# Mutating a minibinder against a Calx-beta domain protein

Target, a Calx-beta domain protein from Methylobrevis pamukkalensis: MGTWYCLHASGTAVNLTDTTDETVMRSVTVPGGAPGIHGCVLVWALWSYTNSATAKTIRVRSGGLTGDIIVEIAPTTTATIITTRVIGMAGSLTSQVSFQASDADGIGTGSSGVTTGGQDYGADVVIAFTGQPGSTSANINLLRSEVWILHAA

Starting binder, 70 residues: MLGIKLVSQSNDDSAVFESDSGKKLFFYYLRGDKYNVTVVSKDDETGETTQDSAKGLTYDEAIEWMEEQV

Here is the predicted structure of the unmutated complex.
């Protein structure tokens, strides 16, 4: 028997501007062992950003600011995106698989193959929602974020 | 365990418990005789969660700690 738990949900917006550095906009700590060796972490976010030719890079990382890139999208002439990803434990708390990072919603087919991760989910792992504006005048907003845990039997 | 219900278990490597008050407790075997436990509470008004952990406990210490969190 398994269980889903909403570890984090927030509709409080975070704005990022005046930088071109990758910046953590929200951090969520997954407790060590929480998914079990067959469970997963589900990450979901709604973003908005300046509609311009400048790239606004949006990432979700497993393992903090220097962790594995799970989602990496650099939209330009759009204004909003949903990012979603299931970070699946691959039979071990030190091995993860997920859909290719270059697809925002993590559904359908992809040309880049599976994203693999090597974070130790037997210890606490920080999920980081980050932005990296392509210019100091560009804005990235994180409008909503959710992190769910499936503990699989 | 007083006030705590097992809601998920995986081959004795990890388990999830729920307290009568609705807290989630993430229980994880580390190695040897050591366990980690994290309790997650949610504020019903804001939806925000808080976490508190006790790490490197023996099994009996982990059970006792979880019972103190409910």
């Amino acid at each position: 028997m398994g269980t889903w738990y909403c570890l984090h949900a927030s509709g409080t917006a975070v704005n990022l501007t005046d930088t071109t550095d990758e910046t953590v906009m929200r951090s969520v700590t997954v407790p060590g062992g929480a998914p079990g060796i067959h469970g997963c972490v589900l990450v979901w976010a709604l973003w908005s950003y300046t509609n311009s030719a400048t790239a606004k890079t949006i990432r979700v990382r497993s393992g903090g600011l220097t962790g594995d890139i799970i989602v990496e999208i650099a939209p330009t002439t759009t204004a909003t995106i949903i990012t979603t990803r299931v970070i699946g434990m691959a039979g071990s708390l030190t091995s993860q698989v997920s859909f290719q990072a270059s697809d925002a919603d993590g559904i359908g087919t992809g040309s880049s193959g599976v994203t693999t991760g090597g974070q130790d989910y037997g210890a606490d792992v920080v999920i980081a929602f980050t932005g990296q504006p392509g210019s100091t005048s560009a804005n990235i907003n994180l409008l909503r974020s959710e992190v769910w845990i499936l503990h699989a039997a | 365990m007083l006030g705590i219900k097992l809601v998920s278990q995986s081959n004795d490597d990890s388990a999830v418990f729920e307290s009568d008050s609705g807290k989630k407790l993430f229980f994880y075997y580390l190695r040897g005789d050591k366990y980690n436990v994290t309790v997650v509470s949610k504020d019903d008004e804001t939806g925000e969660t808080t976490q508190d952990s006790a790490k490197g406990l023996t099994y009996d210490e982990a059970i006792e700690w979880m019972e103190e969190q409910v």

The site lay across target strands bearing Thr3, Tyr5, Leu7, Thr29 and His151, and loops including Pro31 to Ala34 and Asp120 to Asp124. All structures and binding outcomes here were computed, not measured.

The starting binder was the first running best. It could not be placed reliably on the target, so its residues had no assignable contacts.

## Trial 1

S14E, F26V, G47I and Q51M changed binder strands 2, 3 and 5. The variant was predicted to bind worse than the running best and was dropped. Its placement was also uncertain, leaving no contacts to explain the result.

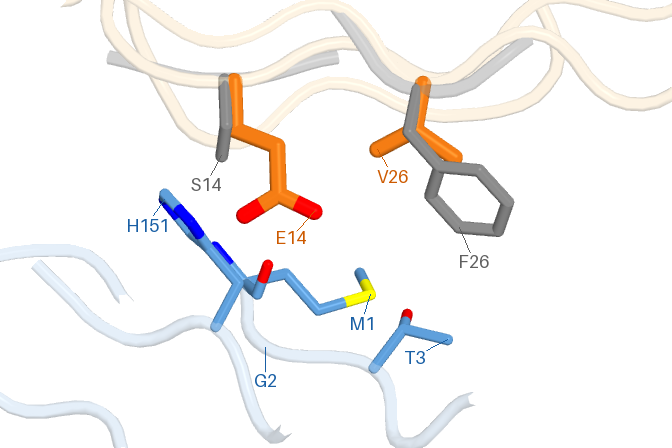
S14E and F26V near target Met1, Gly2, Thr3 and His151, with old side chains gray, new ones orange and target residues blue. These views use one predicted model apiece and draw its polar contacts as dashes; the text goes by what most predictions agree on, which may be fewer bonds.

## Trial 2

S14N, alone, replaced a hydroxyl on strand 2 with a longer amide. The mutant was expected to bind less avidly than the running best and was discarded. No dependable pose emerged.

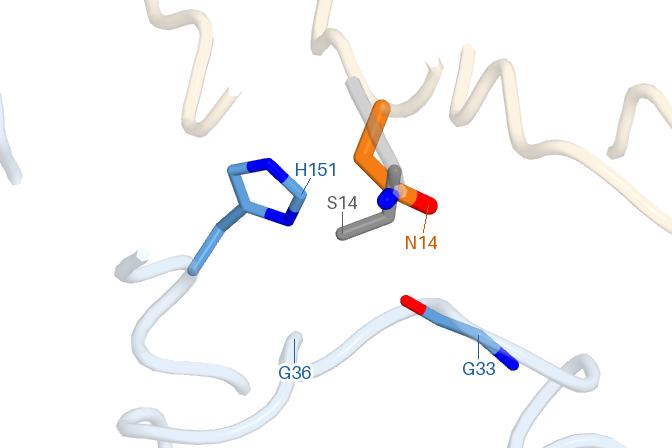
S14N with target Gly33, Gly36 and His151.

## Trial 3

T38I made a strand 4 position hydrophobic while keeping its beta branch. With it in place, the binder appeared in the model to match the running best. It still had no clear placement, and Thr38 stayed.

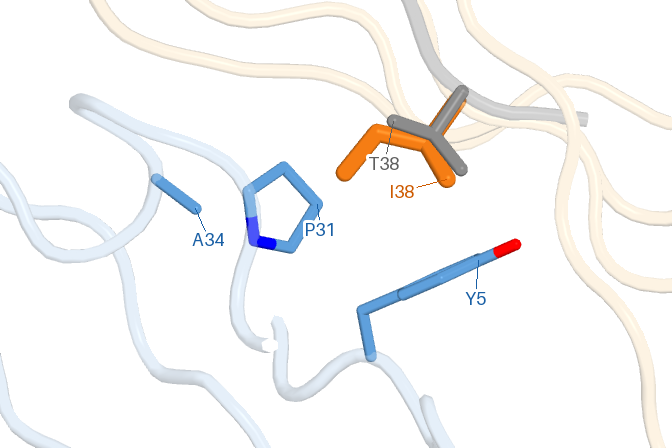
T38I with target Tyr5, Pro31 and Ala34.

## Trial 4

S14D put a short acidic side chain on strand 2. Carrying it, the binder was probably weaker than the running best, by prediction. The pose remained unresolved, and the mutation was dropped.

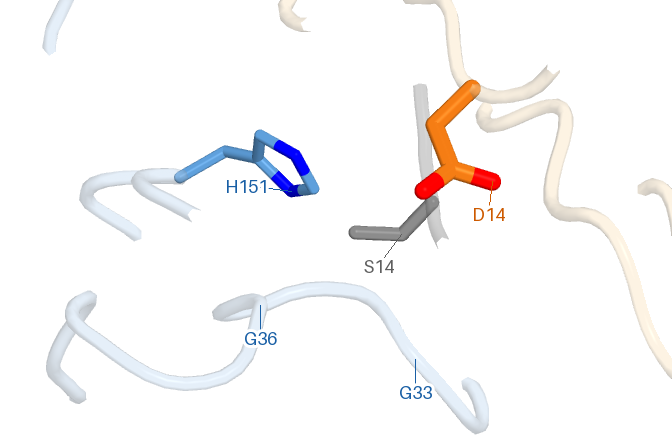
S14D with target Gly33, Gly36 and His151.

## Trial 5

S14Q, V16I, Y28M and Q51I changed strands 2, 3 and 5. The variant lost predicted affinity and was set aside. Without a trustworthy pose, no one mutation could be blamed.

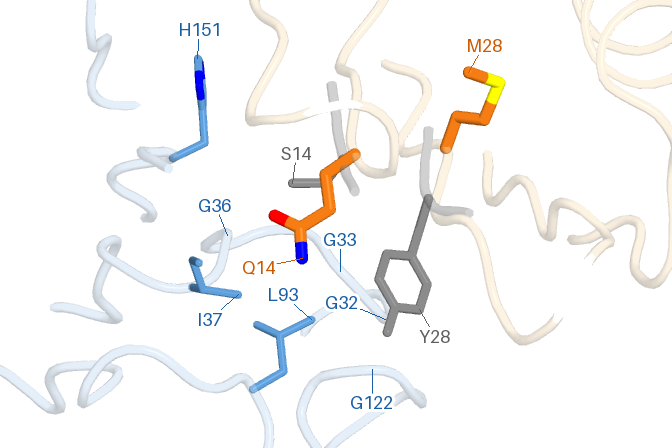
S14Q and Y28M with target Gly32, Gly33, Ile37, Leu93 and His151.

## Trial 6

G47Y added an aromatic ring to strand 5, where there had been no side chain. The variant was modelled as binding about the same. The added bulk did not settle the pose, and Gly47 stayed.

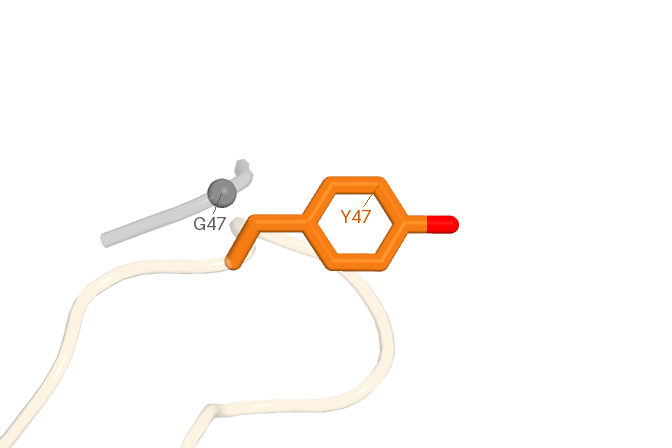
G47Y, with no target residue close enough to draw.

## Trial 7

S10L swapped a small polar residue on strand 1 for a larger hydrophobic one. The mutant was expected to bind less avidly than the running best and was rejected. Its placement was too uncertain to suggest why.

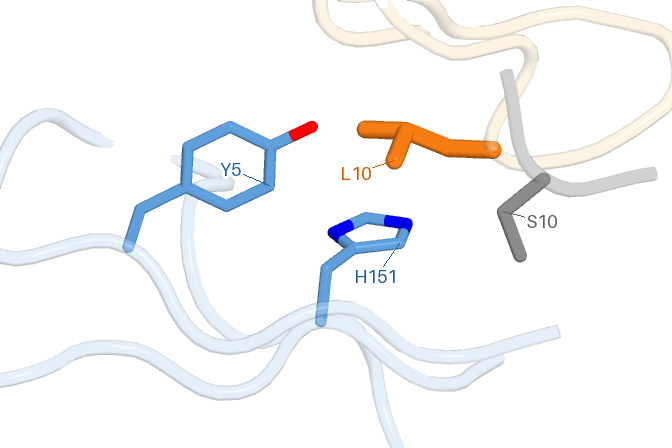
S10L with target Tyr5 and His151.

## Trial 8

Q51E turned a strand 5 amide into an acid of similar shape. With it in place, the binder appeared to underperform the running best in the prediction. No contacts could be assigned, and Gln51 stayed.

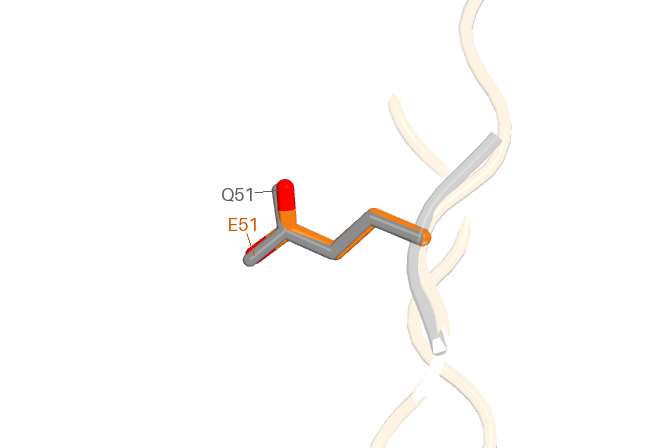
Q51E, with no target residue near enough to show.

## Trial 9

V7F and S10D on strand 1 came with T38L on strand 4 and Q51T on strand 5. Carrying these, the binder was computed to be weaker than the running best. It too lacked a reliable pose and was dropped.

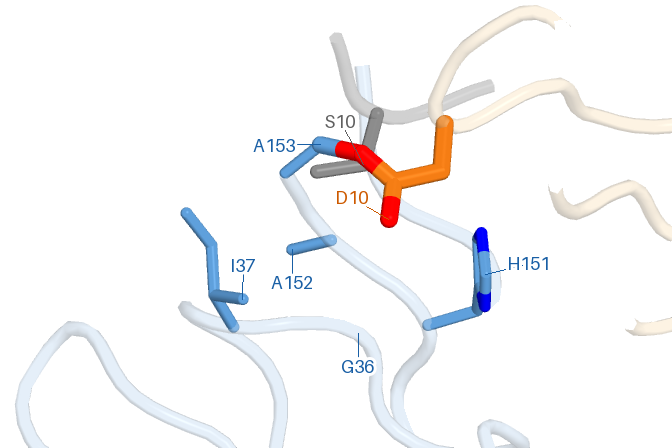
S10D with target Gly36, Ile37, His151, Ala152 and Ala153.

## Trial 10

V7L, S8A and A15V added hydrophobic character to strands 1 and 2, while Y28N removed a ring from strand 3. The variant lost predicted affinity and was discarded. Its unsettled pose offered no explanation.

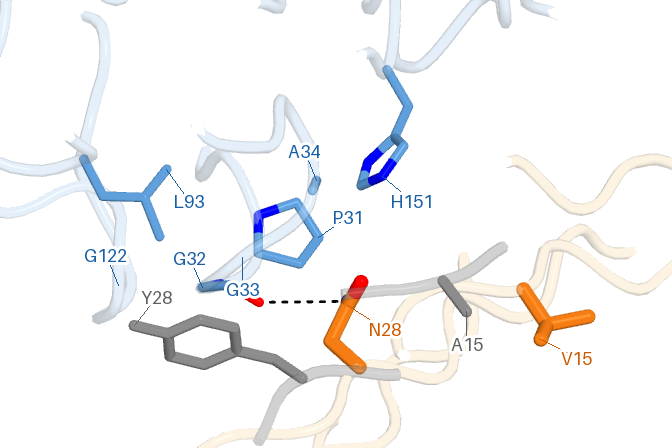
Y28N and A15V with target Pro31 to Ala34, Leu93, Gly122 and His151.

## Trial 11

D13V changed a loop, F26S and Y28R replaced two strand 3 aromatics, and Q51E changed strand 5. The variant was predicted to bind worse, again with no clear placement. The starting binder remained the running best.

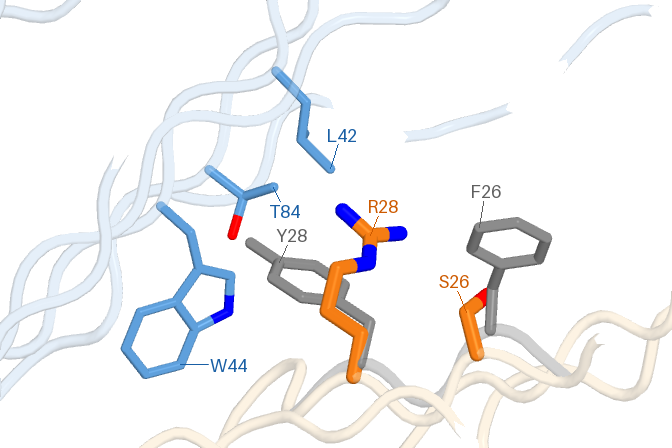
Y28R and F26S with target Leu42, Trp44 and Thr84.

## Trial 12

F27V replaced a strand 3 ring, which had no assignable contacts, with a small branched side chain. The mutant was expected to bind more avidly and became the running best.

A pose could now be read, but Val27 made no lasting contact with the target, so new packing there did not explain the gain. Valine suits beta strands, and removing the ring may have let the binder's sheet approach the target.

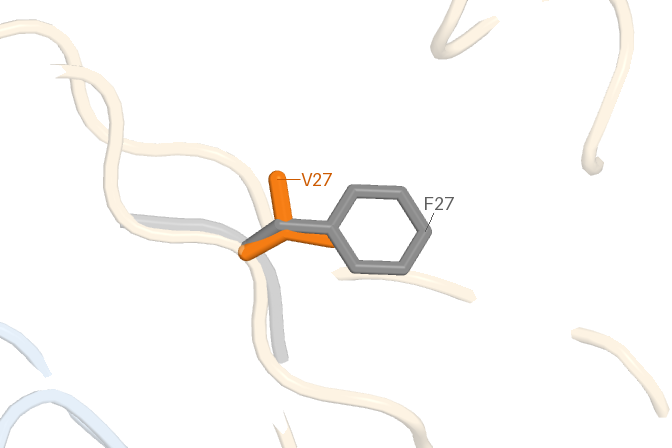
F27V, with no target residue within drawing distance.

## Trial 13

S21D added a negative charge at a binder loop position with no stable target contact. With it in place, the binder appeared in the model to far outbind the running best, and it was carried forward.

Asp21 made no stable contact either, but the pose shifted. Binder Leu25 now packed against target Tyr5, and binder Val27 against target Pro31 and Ala34. Binder Lys24 left Tyr5, and binder Asp13 lost its packing and backbone hydrogen bond with target Ile37. The gain may have come from seating hydrophobic side chains on a nonpolar patch, although the contacts did not show how Asp21 caused the shift.

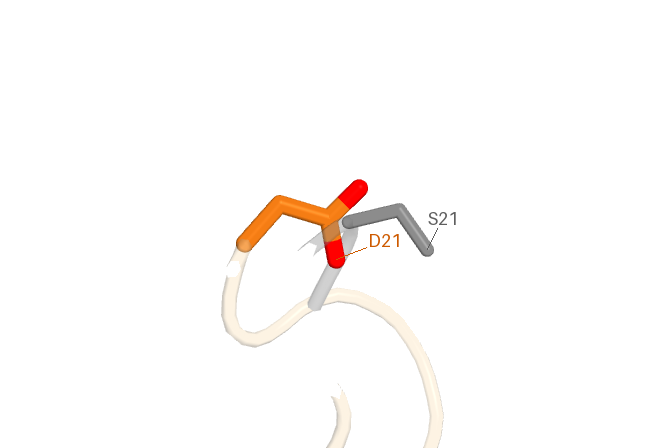
S21D, with no target residue close enough to draw.

## Trial 14

S10A removed the hydroxyl from binder Ser10, which rested against target Ala153. Carrying it, the binder was predicted to be no different from the running best. Ala10 kept the contact, suggesting that the hydroxyl added little beside a methyl side chain. The mutation was not adopted here.

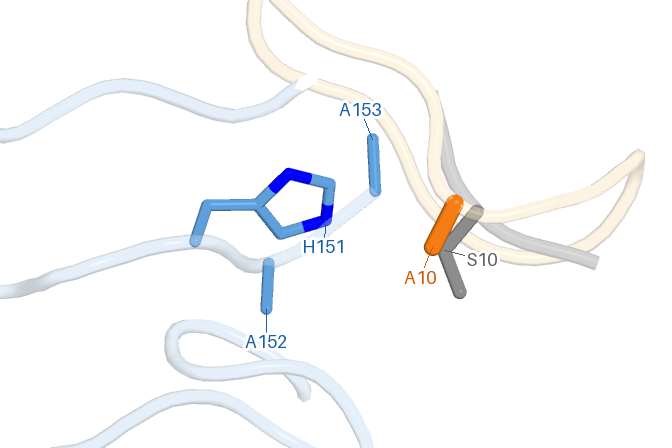
S10A with target His151, Ala152 and Ala153.

## Trial 15

V7T, D12N, V16A and V27L were made together. Binder Val7 had touched target Thr3, and binder Asp12 had packed against target Ile37 and hydrogen-bonded to its backbone. Binder Val16 had touched target Thr3 and His151, and binder Val27 had touched target Tyr5, Pro31 and Ala34. The variant lost a great deal of predicted affinity and was dropped.

Binder Thr7 hydrogen-bonded to Tyr5, but Asn12 had no lasting contact, Ala16 touched only Tyr5, and Leu27 kept only Pro31. Binder Ser8 also left target Gly2. Thinner packing probably outweighed the new hydrogen bond, though no mutation was isolated.

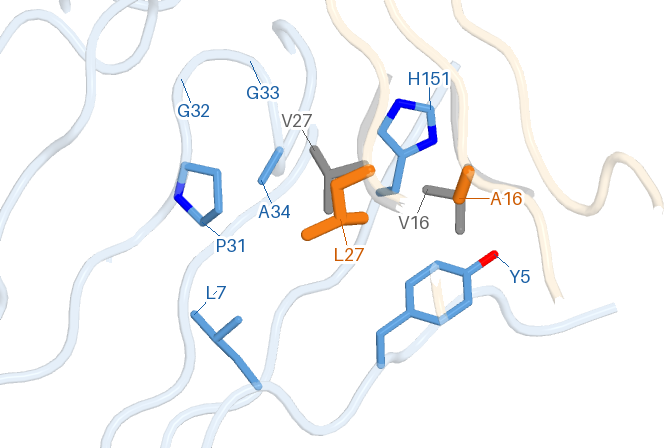
V27L and V16A with target Tyr5, Leu7, Pro31 to Ala34 and His151.

## Trial 16

V16I added one carbon to binder Val16, which lay against target Thr3 and His151. The variant was modelled as binding worse, and Val16 stayed.

Ile16 kept His151 but traded Thr3 for target Tyr5, as did binder Val7 in leaving Thr3. Binder Ser14 gained a hydrogen bond to the target Gly33 backbone, while binder Ser8 lost its packing on target Gly2 and Thr3. Both alanine and isoleucine at position 16 had now lost Thr3, suggesting that valine was the size that held the binder against the target's N-terminus.

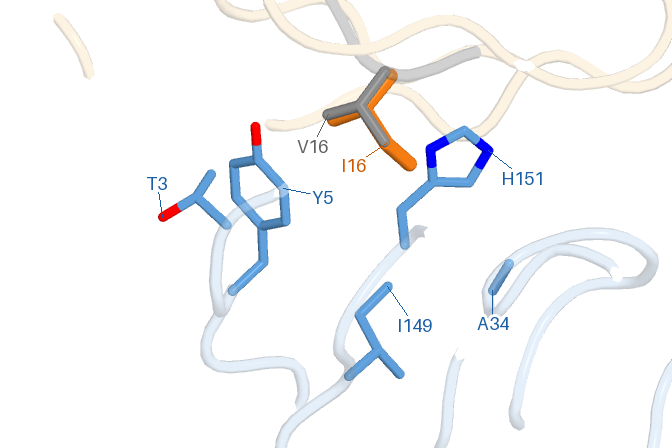
V16I with target Thr3, Tyr5, Ala34, Ile149 and His151.

## Trial 17

Q9E, S10A, S14N and T49L were combined. Binder Gln9 had only grazed target Met1, His151 and Ala153, and binder Ser10 had touched Ala153. Binder Ser14 had hydrogen-bonded to His151, and binder Thr49 had packed against target Leu7. The mutant was expected to bind more avidly and became the running best, carrying all four forward.

Glu9 and Ala10 kept their predecessors' contacts. Asn14 held His151 and added a hydrogen bond to the target Gly33 backbone, while Leu49 covered target Cys6 as well as Leu7. Binder Arg31 gained target Ala123, binder Val7 left target Thr3, and binder Val40 left Leu7.

The bridging amide and wider hydrophobic contact were plausible contributors, but neither was isolated. S14N alone had lowered predicted binding in trial 2, so any benefit presumably depended on the pose or the other mutations.

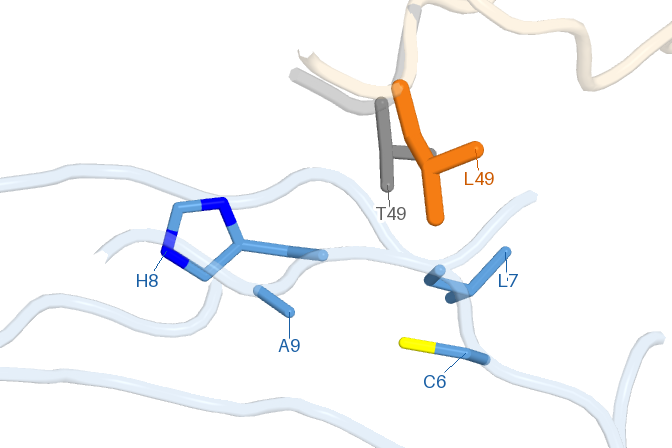
T49L with target Cys6, Leu7, His8 and Ala9.

## Trial 18

R31A cut a strand 3 side chain back to a methyl group. Binder Arg31 had formed a salt bridge with target Asp120, hydrogen-bonded to the target Gly122 backbone, and packed against Gly122 and Ala123. With alanine in place, the binder appeared in the model to fall far short of the running best, and Arg31 stayed.

Ala31 held no contact. Binder Asn14 gained packing on target His151 and binder Leu49 on target His8, while binder Ser8 left target Gly2. Arginine's reach, charge and hydrogen-bond donors probably made it an anchor on this acidic loop.

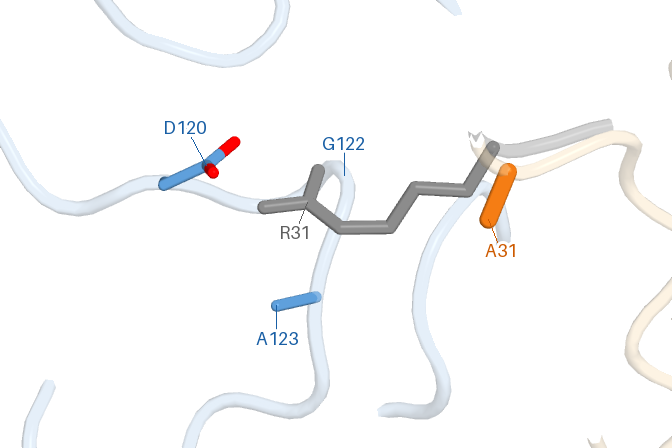
R31A with target Asp120, Gly122 and Ala123.

## The overall best

The trial 17 design carried Q9E, S10A, S14N, S21D, F27V and T49L. It was predicted to bind far better than the start, with a confidently modelled interface.

Final binder: MLGIKLVSEANDDNAVFESDDGKKLFVYYLRGDKYNVTVVSKDDETGELTQDSAKGLTYDEAIEWMEEQV

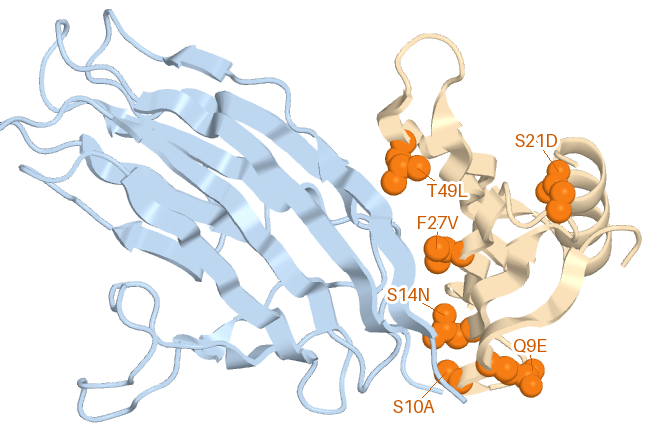
The final complex, with the target pale blue, the binder pale orange and side chains differing from the start as orange spheres.

## What this target wants from a binder

The predictions favored compact hydrophobic residues at the center: binder Val16 against target Thr3 and His151, and binder Val27 against target Tyr5, Pro31 and Ala34. Binder Leu25 added packing on Tyr5, Thr38 on Pro31, and Leu49 on target Cys6 and Leu7. Binder Tyr29 covered target Gly32, Gly33, Leu93 and Gly122.

Around this center, they favored a long, positive side chain at binder position 31, facing target Asp120. Binder Ser8 and Asn14 hydrogen-bonded to His151 and to the backbones of target Met1 and Gly33, respectively. Other modelled links, not shown individually to matter, joined binder Glu48, Gln51 and Lys55 to target Ser10, the Thr29 backbone and Asp124. Binder position 10 accepted serine or alanine, and aspartate was favored at 21 despite having no steady contact.

The predictions argued against truncating Arg31, keeping phenylalanine at 27 or enlarging Val16. More tentatively, they disfavored Ala16, Leu27 and Asn12, which were tested only as part of one group.